A minibinder against a barstar domain protein

The starting design is a helical minibinder of 64 residues that lays its first and third helices against a barstar (barnase inhibitor) domain-containing protein from Bacteriovoracales. The target sequence may be just one domain of that protein. All structures and binding effects here are computed, not measured.

Target: MRREIELNSNGLDTLDDYLVECGRLFDFPSFYTNNIDELYEFIQTYTDKNLSLYWSNTKDAQNKLGQDFYRLKEVFDLISSQYSEFRFYVNE

Starting design: SRAREEVYAGFRQIQREALRQGLSKDEIRARARAALEEYRPGMPPEEAAEILREADDAVDRVRQ

The two are predicted to dock like this:
């Protein structure tokens, strides 16, 4: 069965909050340091790409994160461009 | 601990090399264990056992 996970912007404020939440959602190994440079590498290395990721309430995320919003989004866009089975959906 | 952080840094570097070079799981496991052994004298035995378990679990999850 295809995994579906939600990155819900409600309750998250800083880039670090999102990186911590991603570690939880993707179930990364404990040596992950909640670093945006690591996010791409850990998804690519440890995550079954047959999944749908829903990033919800992103208007709030964009307001709070500023440019960091696009840094984070770029990681998911890149994975999605490399793996057709990885589906990434952004909902405002 | 400081020893744990050094081993974890080694694990992250090994992961990076695995992505770049296409290392087999056996090669990744061997390098991870070598990284742990380098710092094992500087950590409690129970911490070393935990780290070894974490390394083995992570290697099993590597996507190739």
């Amino acid at each position: 069965m295809r995994r579906e996970i939600e990155l819900n912007s409600n309750g998250l404020d800083t880039l670090d909050d999102y990186l911590v939440e991603c570690g939880r959602l993707f179930d990364f190994p404990s040596f992950y340091t909640n670093n945006i440079d690591e996010l791409y590498e850990f998804i690519q290395t440890y995550t079954d790409k047959n999944l749908s990721l829903y990033w919800s309430n992103t208007k709030d995320a964009q307001n709070k994160l500023g440019q960091d919003f696009y840094r984070l989004k770029e990681v998911f866009d890149l994975i999605s461009s490399q793996y057709s089975e990885f589906r990434f959906y952004v909902n405002e | 601990s400081r020893a744990r952080e050094e081993v974890y840094a080694g694990f992250r570097q090994i992961q990076r090399e695995a992505l770049r070079q296409g290392l087999s799981k056996d090669e990744i496991r061997a390098r991870a264990r070598a990284a742990l052994e380098e710092y094992r004298p500087g950590m409690p035995p129970e911490e070393a056992a935990e780290i070894l378990r974490e390394a083995d679990d992570a290697v099993d999850r590597v996507r190739q």

On binder helix 1, Y8, F11 and R12 gather around target F31, with R12 also forming a salt bridge to target E38. Further along, Q15 lies against target F42, T45 and Y46, while R16 and L19 meet target E41. From helix 3, E54, A58 and R61 face the target loop running from D27 to F31. The binder's tail, with V62 and R63, rests on target T45 through D48. This is the first working design, meaning the best so far, on which each trial is built.

1. Applied to this binder, F11M/Q15L is predicted to be very detrimental to binding. Binder F11 rests on target F31, and Q15 hydrogen-bonds to target Y46. The substitutions remove an aromatic ring and a polar amide together, and the variant has no reliable placement on the target, so this trial cannot apportion the blame.

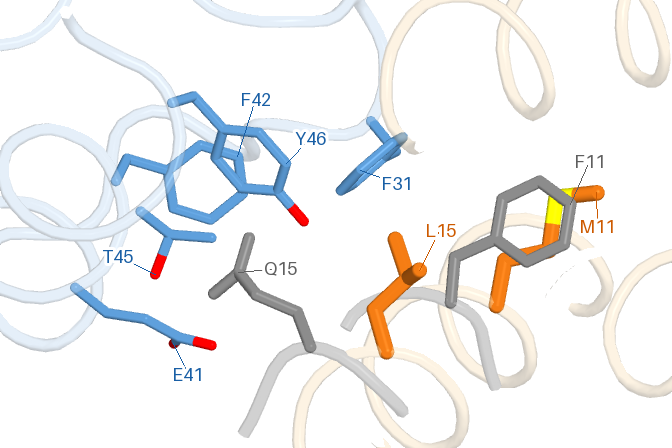
F11M/Q15L near target F31, F42, T45 and Y46, with old side chains in gray, new ones in orange and target residues in blue. Only one of the repeated predictions is pictured each time, with dashes for its possible hydrogen bonds; only those that persist from model to model count as bonds in the text.

2. After A58E/R63H, the binder is expected to bind much more loosely. The small A58 sits against target P29 and F31, while R63 runs along target T45 through D48. No trustworthy complex emerges. A carboxylate probably fits poorly against proline and phenylalanine, though the histidine may also contribute.

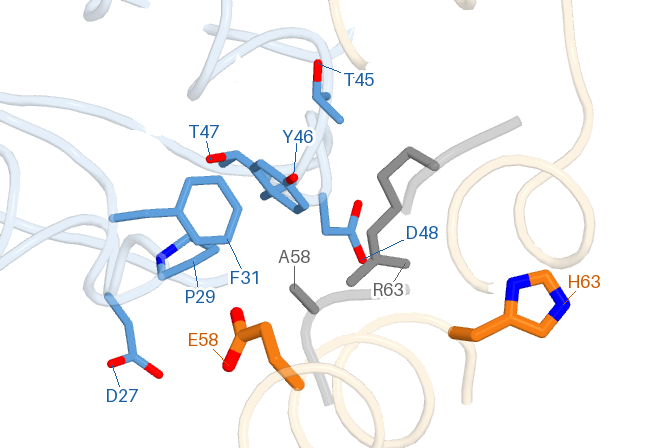
A58E/R63H laid onto the earlier design's pose, near target P29, F31 and T45 through D48.

3. The next entry, A55G, is a large predicted regression from the working design. Binder A55, in helix 3, has no steady contact with the target, yet the variant no longer docks convincingly. Contacts do not explain this, but glycine may destabilize the helix that presents E54 and A58.

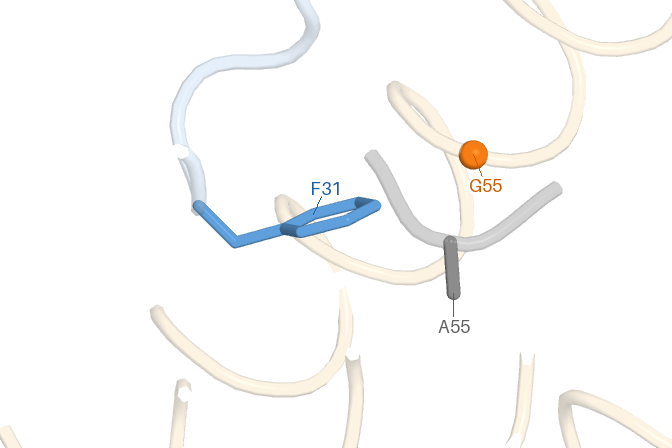
A55G on the binder, with target F31.

4. The binder receives V62K, and the computed outcome is a steep decline in binding. Valine in the tail covers target T45 and Y46, whereas the lysine variant cannot be placed with confidence. A compact nonpolar group seems to suit that methyl and aromatic surface better than a long, charged one.

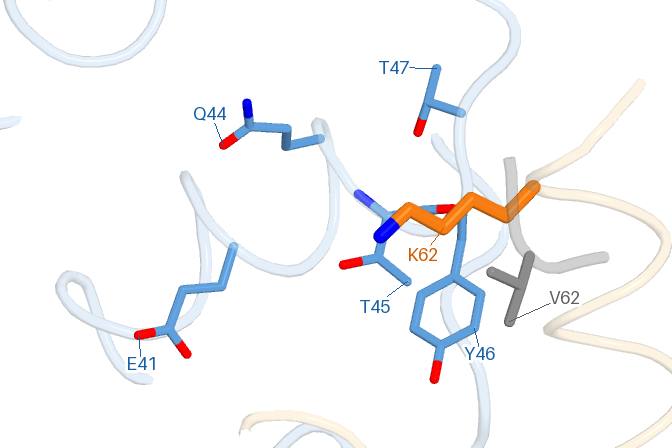
V62K superposed on the earlier design's pose, beside target Q44, T45 and Y46.

5. Modeling suggests that, upon V62Y, the binder loses affinity. Tyrosine keeps the contact with target T45 but gives up Y46. Binder R61 shifts from target P29 to Y46, R12 loses its salt bridge to target E38, and Q15 leaves target T45. Although binder Y8 gains contact with target S30, the larger ring appears to unsettle the interface.

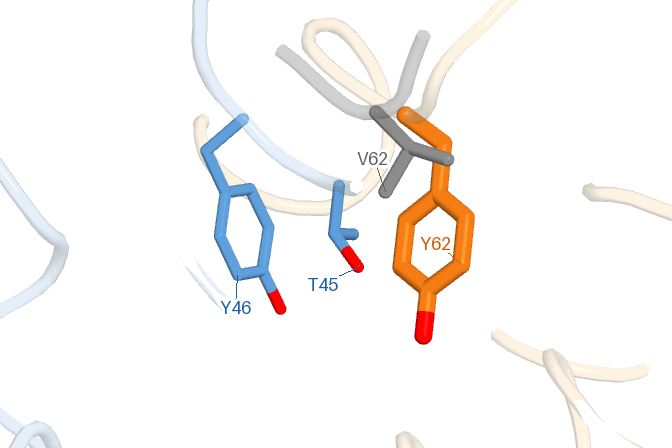
V62Y beside target T45 and Y46.

6. With L19N/R61H, the binder's predicted hold on the target loosens. Position 19 trades leucine's contact with target E41 and Q44 for a hydrogen bond to T45. At 61, arginine bonds to the backbone of target D27 and touches P29, while histidine only grazes target T45 and Y46. The new bond apparently fails to repay these losses.

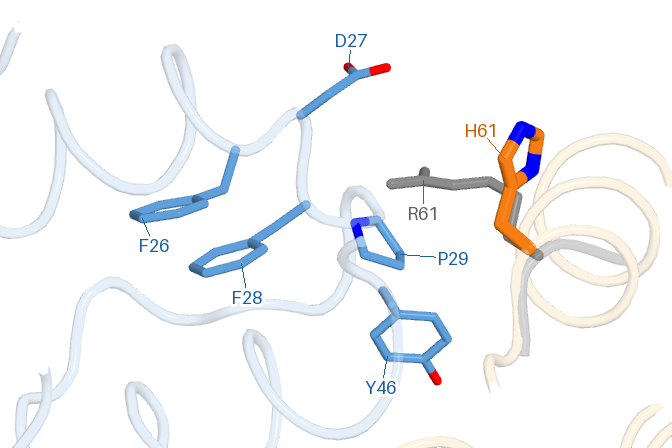
R61H near target D27, P29 and Y46.

7. The pair L19Y/R61V is predicted to harm binding severely. It puts a bulky ring where leucine meets target E41 and Q44, and removes the side chain that donates a hydrogen bond to the target D27 backbone. Either could matter, and there is no dependable bound structure to inspect.

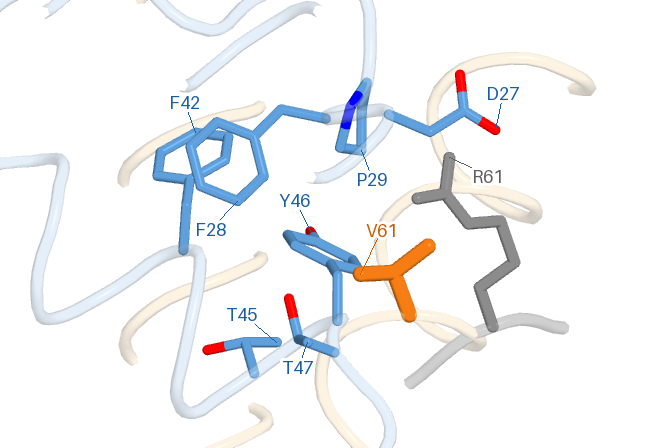
R61V laid onto the earlier design's pose, near target D27, P29 and Y46.

8. After Q15L alone, the binder is expected to bind far more weakly. Glutamine nestles among target F42, T45 and Y46 and offers a hydrogen bond, while leucine leaves the docking uncertain. The site looks hydrophobic but seems to want a polar tip. This substitution is enough to produce a loss like that in trial 1, leaving the effect of F11M unknown.

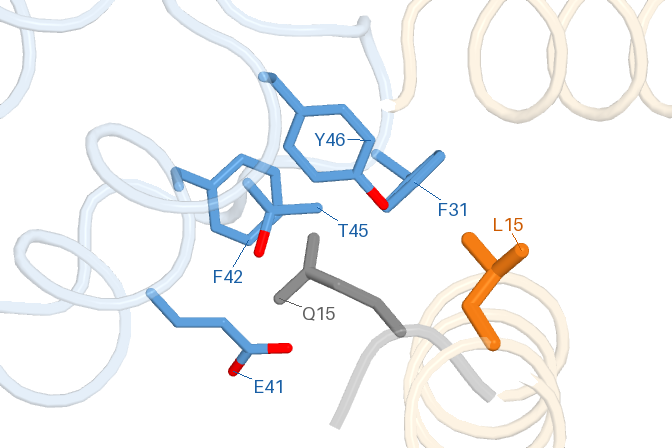
Q15L among target F42, T45 and Y46.

9. R61D enters as a major predicted step back from the working design. Aspartate cannot donate arginine's hydrogen bond to the target D27 backbone, and it brings negative charge toward an acidic residue. Both plausibly contribute to the lack of a well-defined complex.

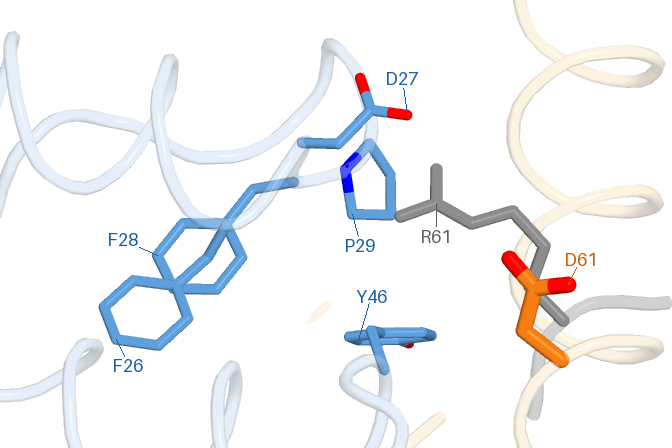
R61D near target D27, P29 and Y46.

10. The substitution R63Q is made, and the predicted outcome is improved binding. Glutamine keeps the main-chain hydrogen bond to target T45 and the contacts from T45 through D48, so the positive charge appears dispensable. Elsewhere, binder R12 settles against target F31, and Q15 loses its hydrogen bond to target Y46, so that particular bond is evidently not essential. These shifts do not clearly explain the gain. R63Q joins the working design.

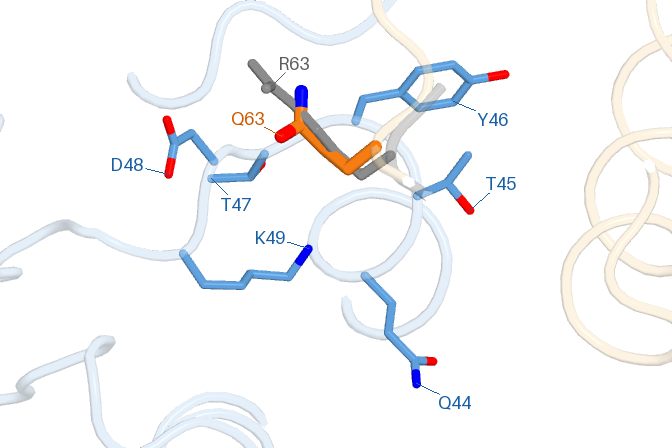
R63Q alongside target T45, Y46, T47 and D48.

11. Modeling suggests that F11L/Q15K costs the binder much of its affinity. The aromatic contact with target F31 is removed, and a charge replaces the neutral amide against target F42, T45 and Y46. No convincing binding mode remains, and the two effects cannot be separated.

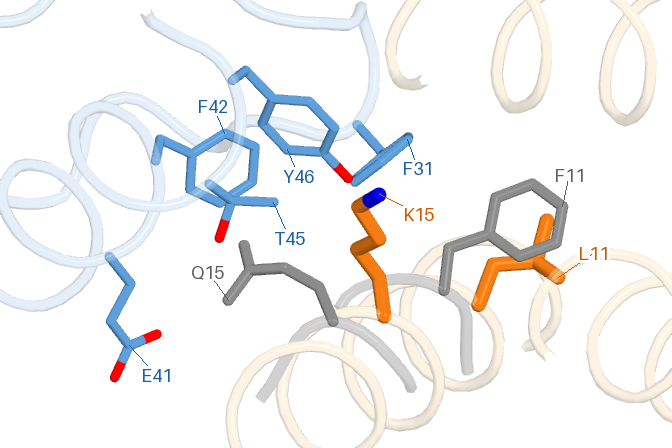
F11L/Q15K superposed on the earlier design's pose, near target F31, F42, T45 and Y46.

12. With E54Y/Q63Y, the modeled grip on the target slackens greatly. Binder E54 hydrogen-bonds to target S30, and Q63 follows target T45 through D48. Large rings may be hard to accommodate at one or both sites, but the variant's position is too uncertain to say which.

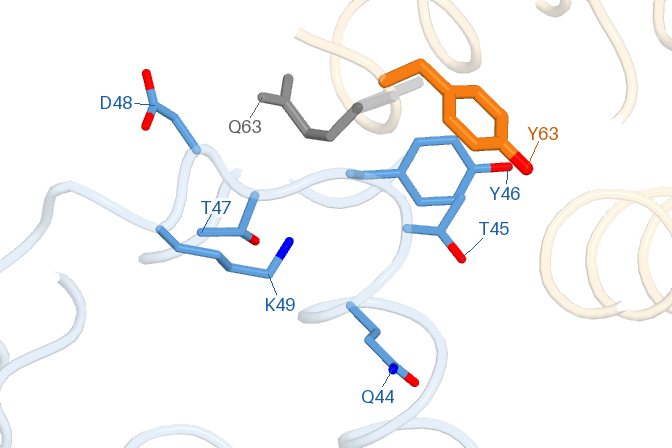
Q63Y laid onto the earlier design's pose, alongside target T45 through D48.

13. Applied to the working design, L52Q/R61Q is predicted to benefit binding. Like arginine, Q61 hydrogen-bonds to the target D27 backbone, and it also leans on target Y46. Binder position 52 has no steady target contact before or after. The added contact is an attractive explanation, but neither substitution is tested alone. Both are carried forward.

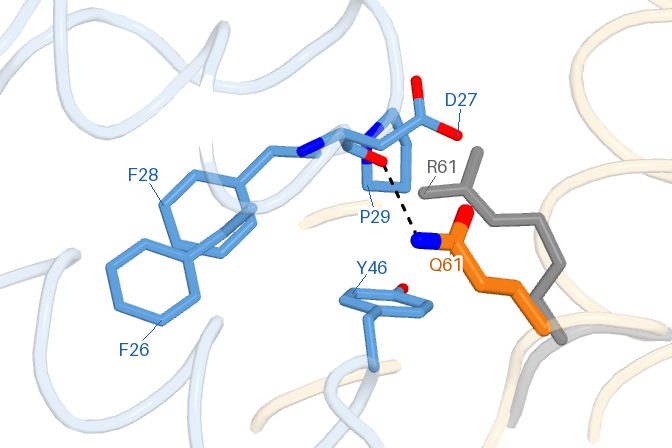
R61Q near target D27, P29 and Y46.

14. After V59T, the binder is predicted to bind more tightly. Neither valine nor the similarly shaped threonine makes lasting contact with the target from this helix 3 position. However, binder Q15 gains a hydrogen bond to target T45, which suggests an indirect effect, perhaps through how the helices sit together. V59T stays in the working design.

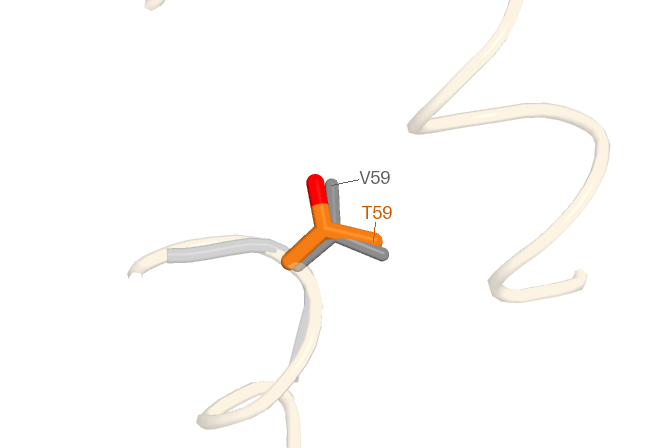
V59T on the binder, with no target residue close enough to be drawn.

15. The reversion Q63R registers essentially no predicted change from the working design. Arginine keeps the main-chain bond to target T45 and adds a salt bridge to target D48, but loses the packing against T45. These may cancel, and the advantage of glutamine in trial 10 seems to depend on the surrounding sequence. The working design keeps Q63.

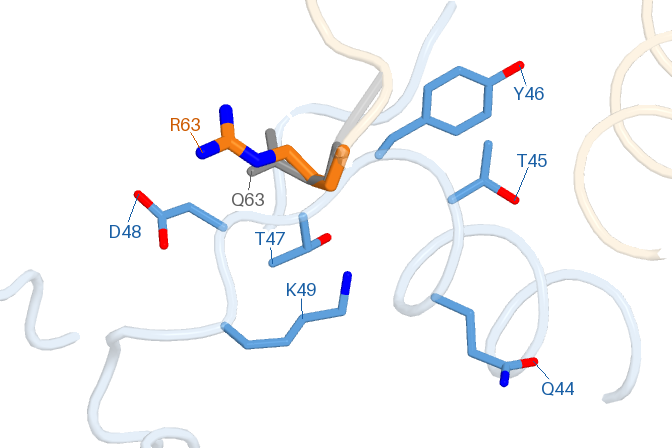
Q63R alongside target T45, Y46, T47 and D48.

16. The binder is given Y8T/Q15R, and the computed result is a sharp decline in binding. Threonine loses tyrosine's hydrogen bond to target S30 and its contact with F31. R15 bonds to target Y46 but gives up glutamine's fit against F42, T45 and Y46, along with the bond to T45. Binder F11 also comes off target F31, and R12 loses its bond to that residue's backbone and its contact with target T33. New contacts, from binder R12 to target E41 and binder Q61 to target P29, apparently cannot compensate.

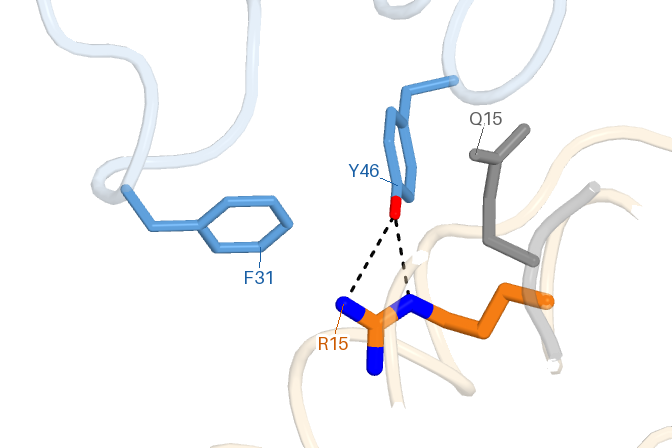
Q15R near target F31 and Y46, with the old binder laid onto the new pose.

17. Modeling suggests that, upon A58G, the binder loses a great deal of affinity. Alanine's methyl fits against target P29 and F31, whereas glycine merely brushes P29 and Y46. Binder Q61 gains a hydrogen bond to the target Y46 backbone, but the missing methyl, and perhaps a more flexible helix, seem to outweigh it.

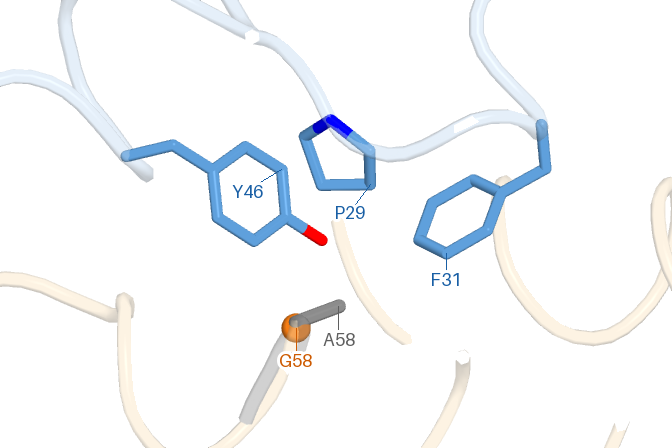
A58G near target P29, F31 and Y46.

The best design overall is the one reached in trial 14, carrying L52Q/V59T/R61Q/R63Q. It is predicted to bind far better than the start, and its interface is modeled with confidence.

Final design: SRAREEVYAGFRQIQREALRQGLSKDEIRARARAALEEYRPGMPPEEAAEIQREADDATDQVQQ

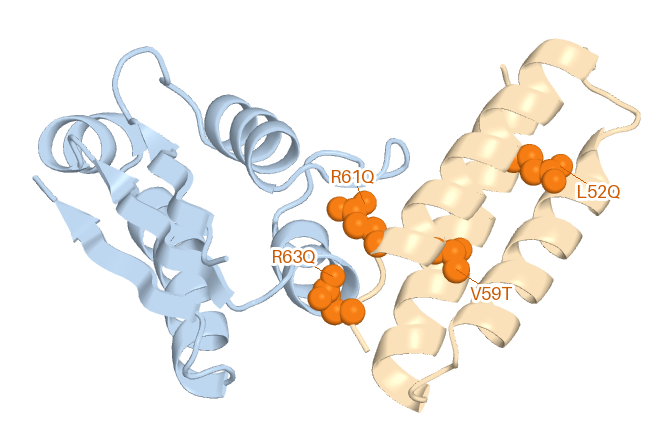
The whole final complex, with the target in pale blue, the binder in pale orange and the side chains of L52Q/V59T/R61Q/R63Q as orange spheres.

The predictions favor a binder that covers both the target loop around P29, S30 and F31 and the helical patch at F42, T45 and Y46. At the loop, the best design keeps aromatic Y8 and F11, R12 reaching to target E38, and E54 bonding to target S30, though none of these is tested alone. Alanine is favored at binder position 58, where its methyl meets target P29 and F31.

At the helical patch, the predictions favor a neutral, polar glutamine at binder position 15 and a compact, nonpolar valine at 62, with L19 retained nearby. Position 61 does best with a side chain able to donate a hydrogen bond to the target D27 backbone, as glutamine and arginine do. Either of those also serves at 63, where the main chain bonds to target T45, and threonine at 59 appears to help indirectly. The predictions argue against glycine at 55 or 58, leucine at 15, aspartate at 61, and lysine or tyrosine at 62. Charges at 15 or 58 also look unpromising, though that evidence comes only from paired substitutions.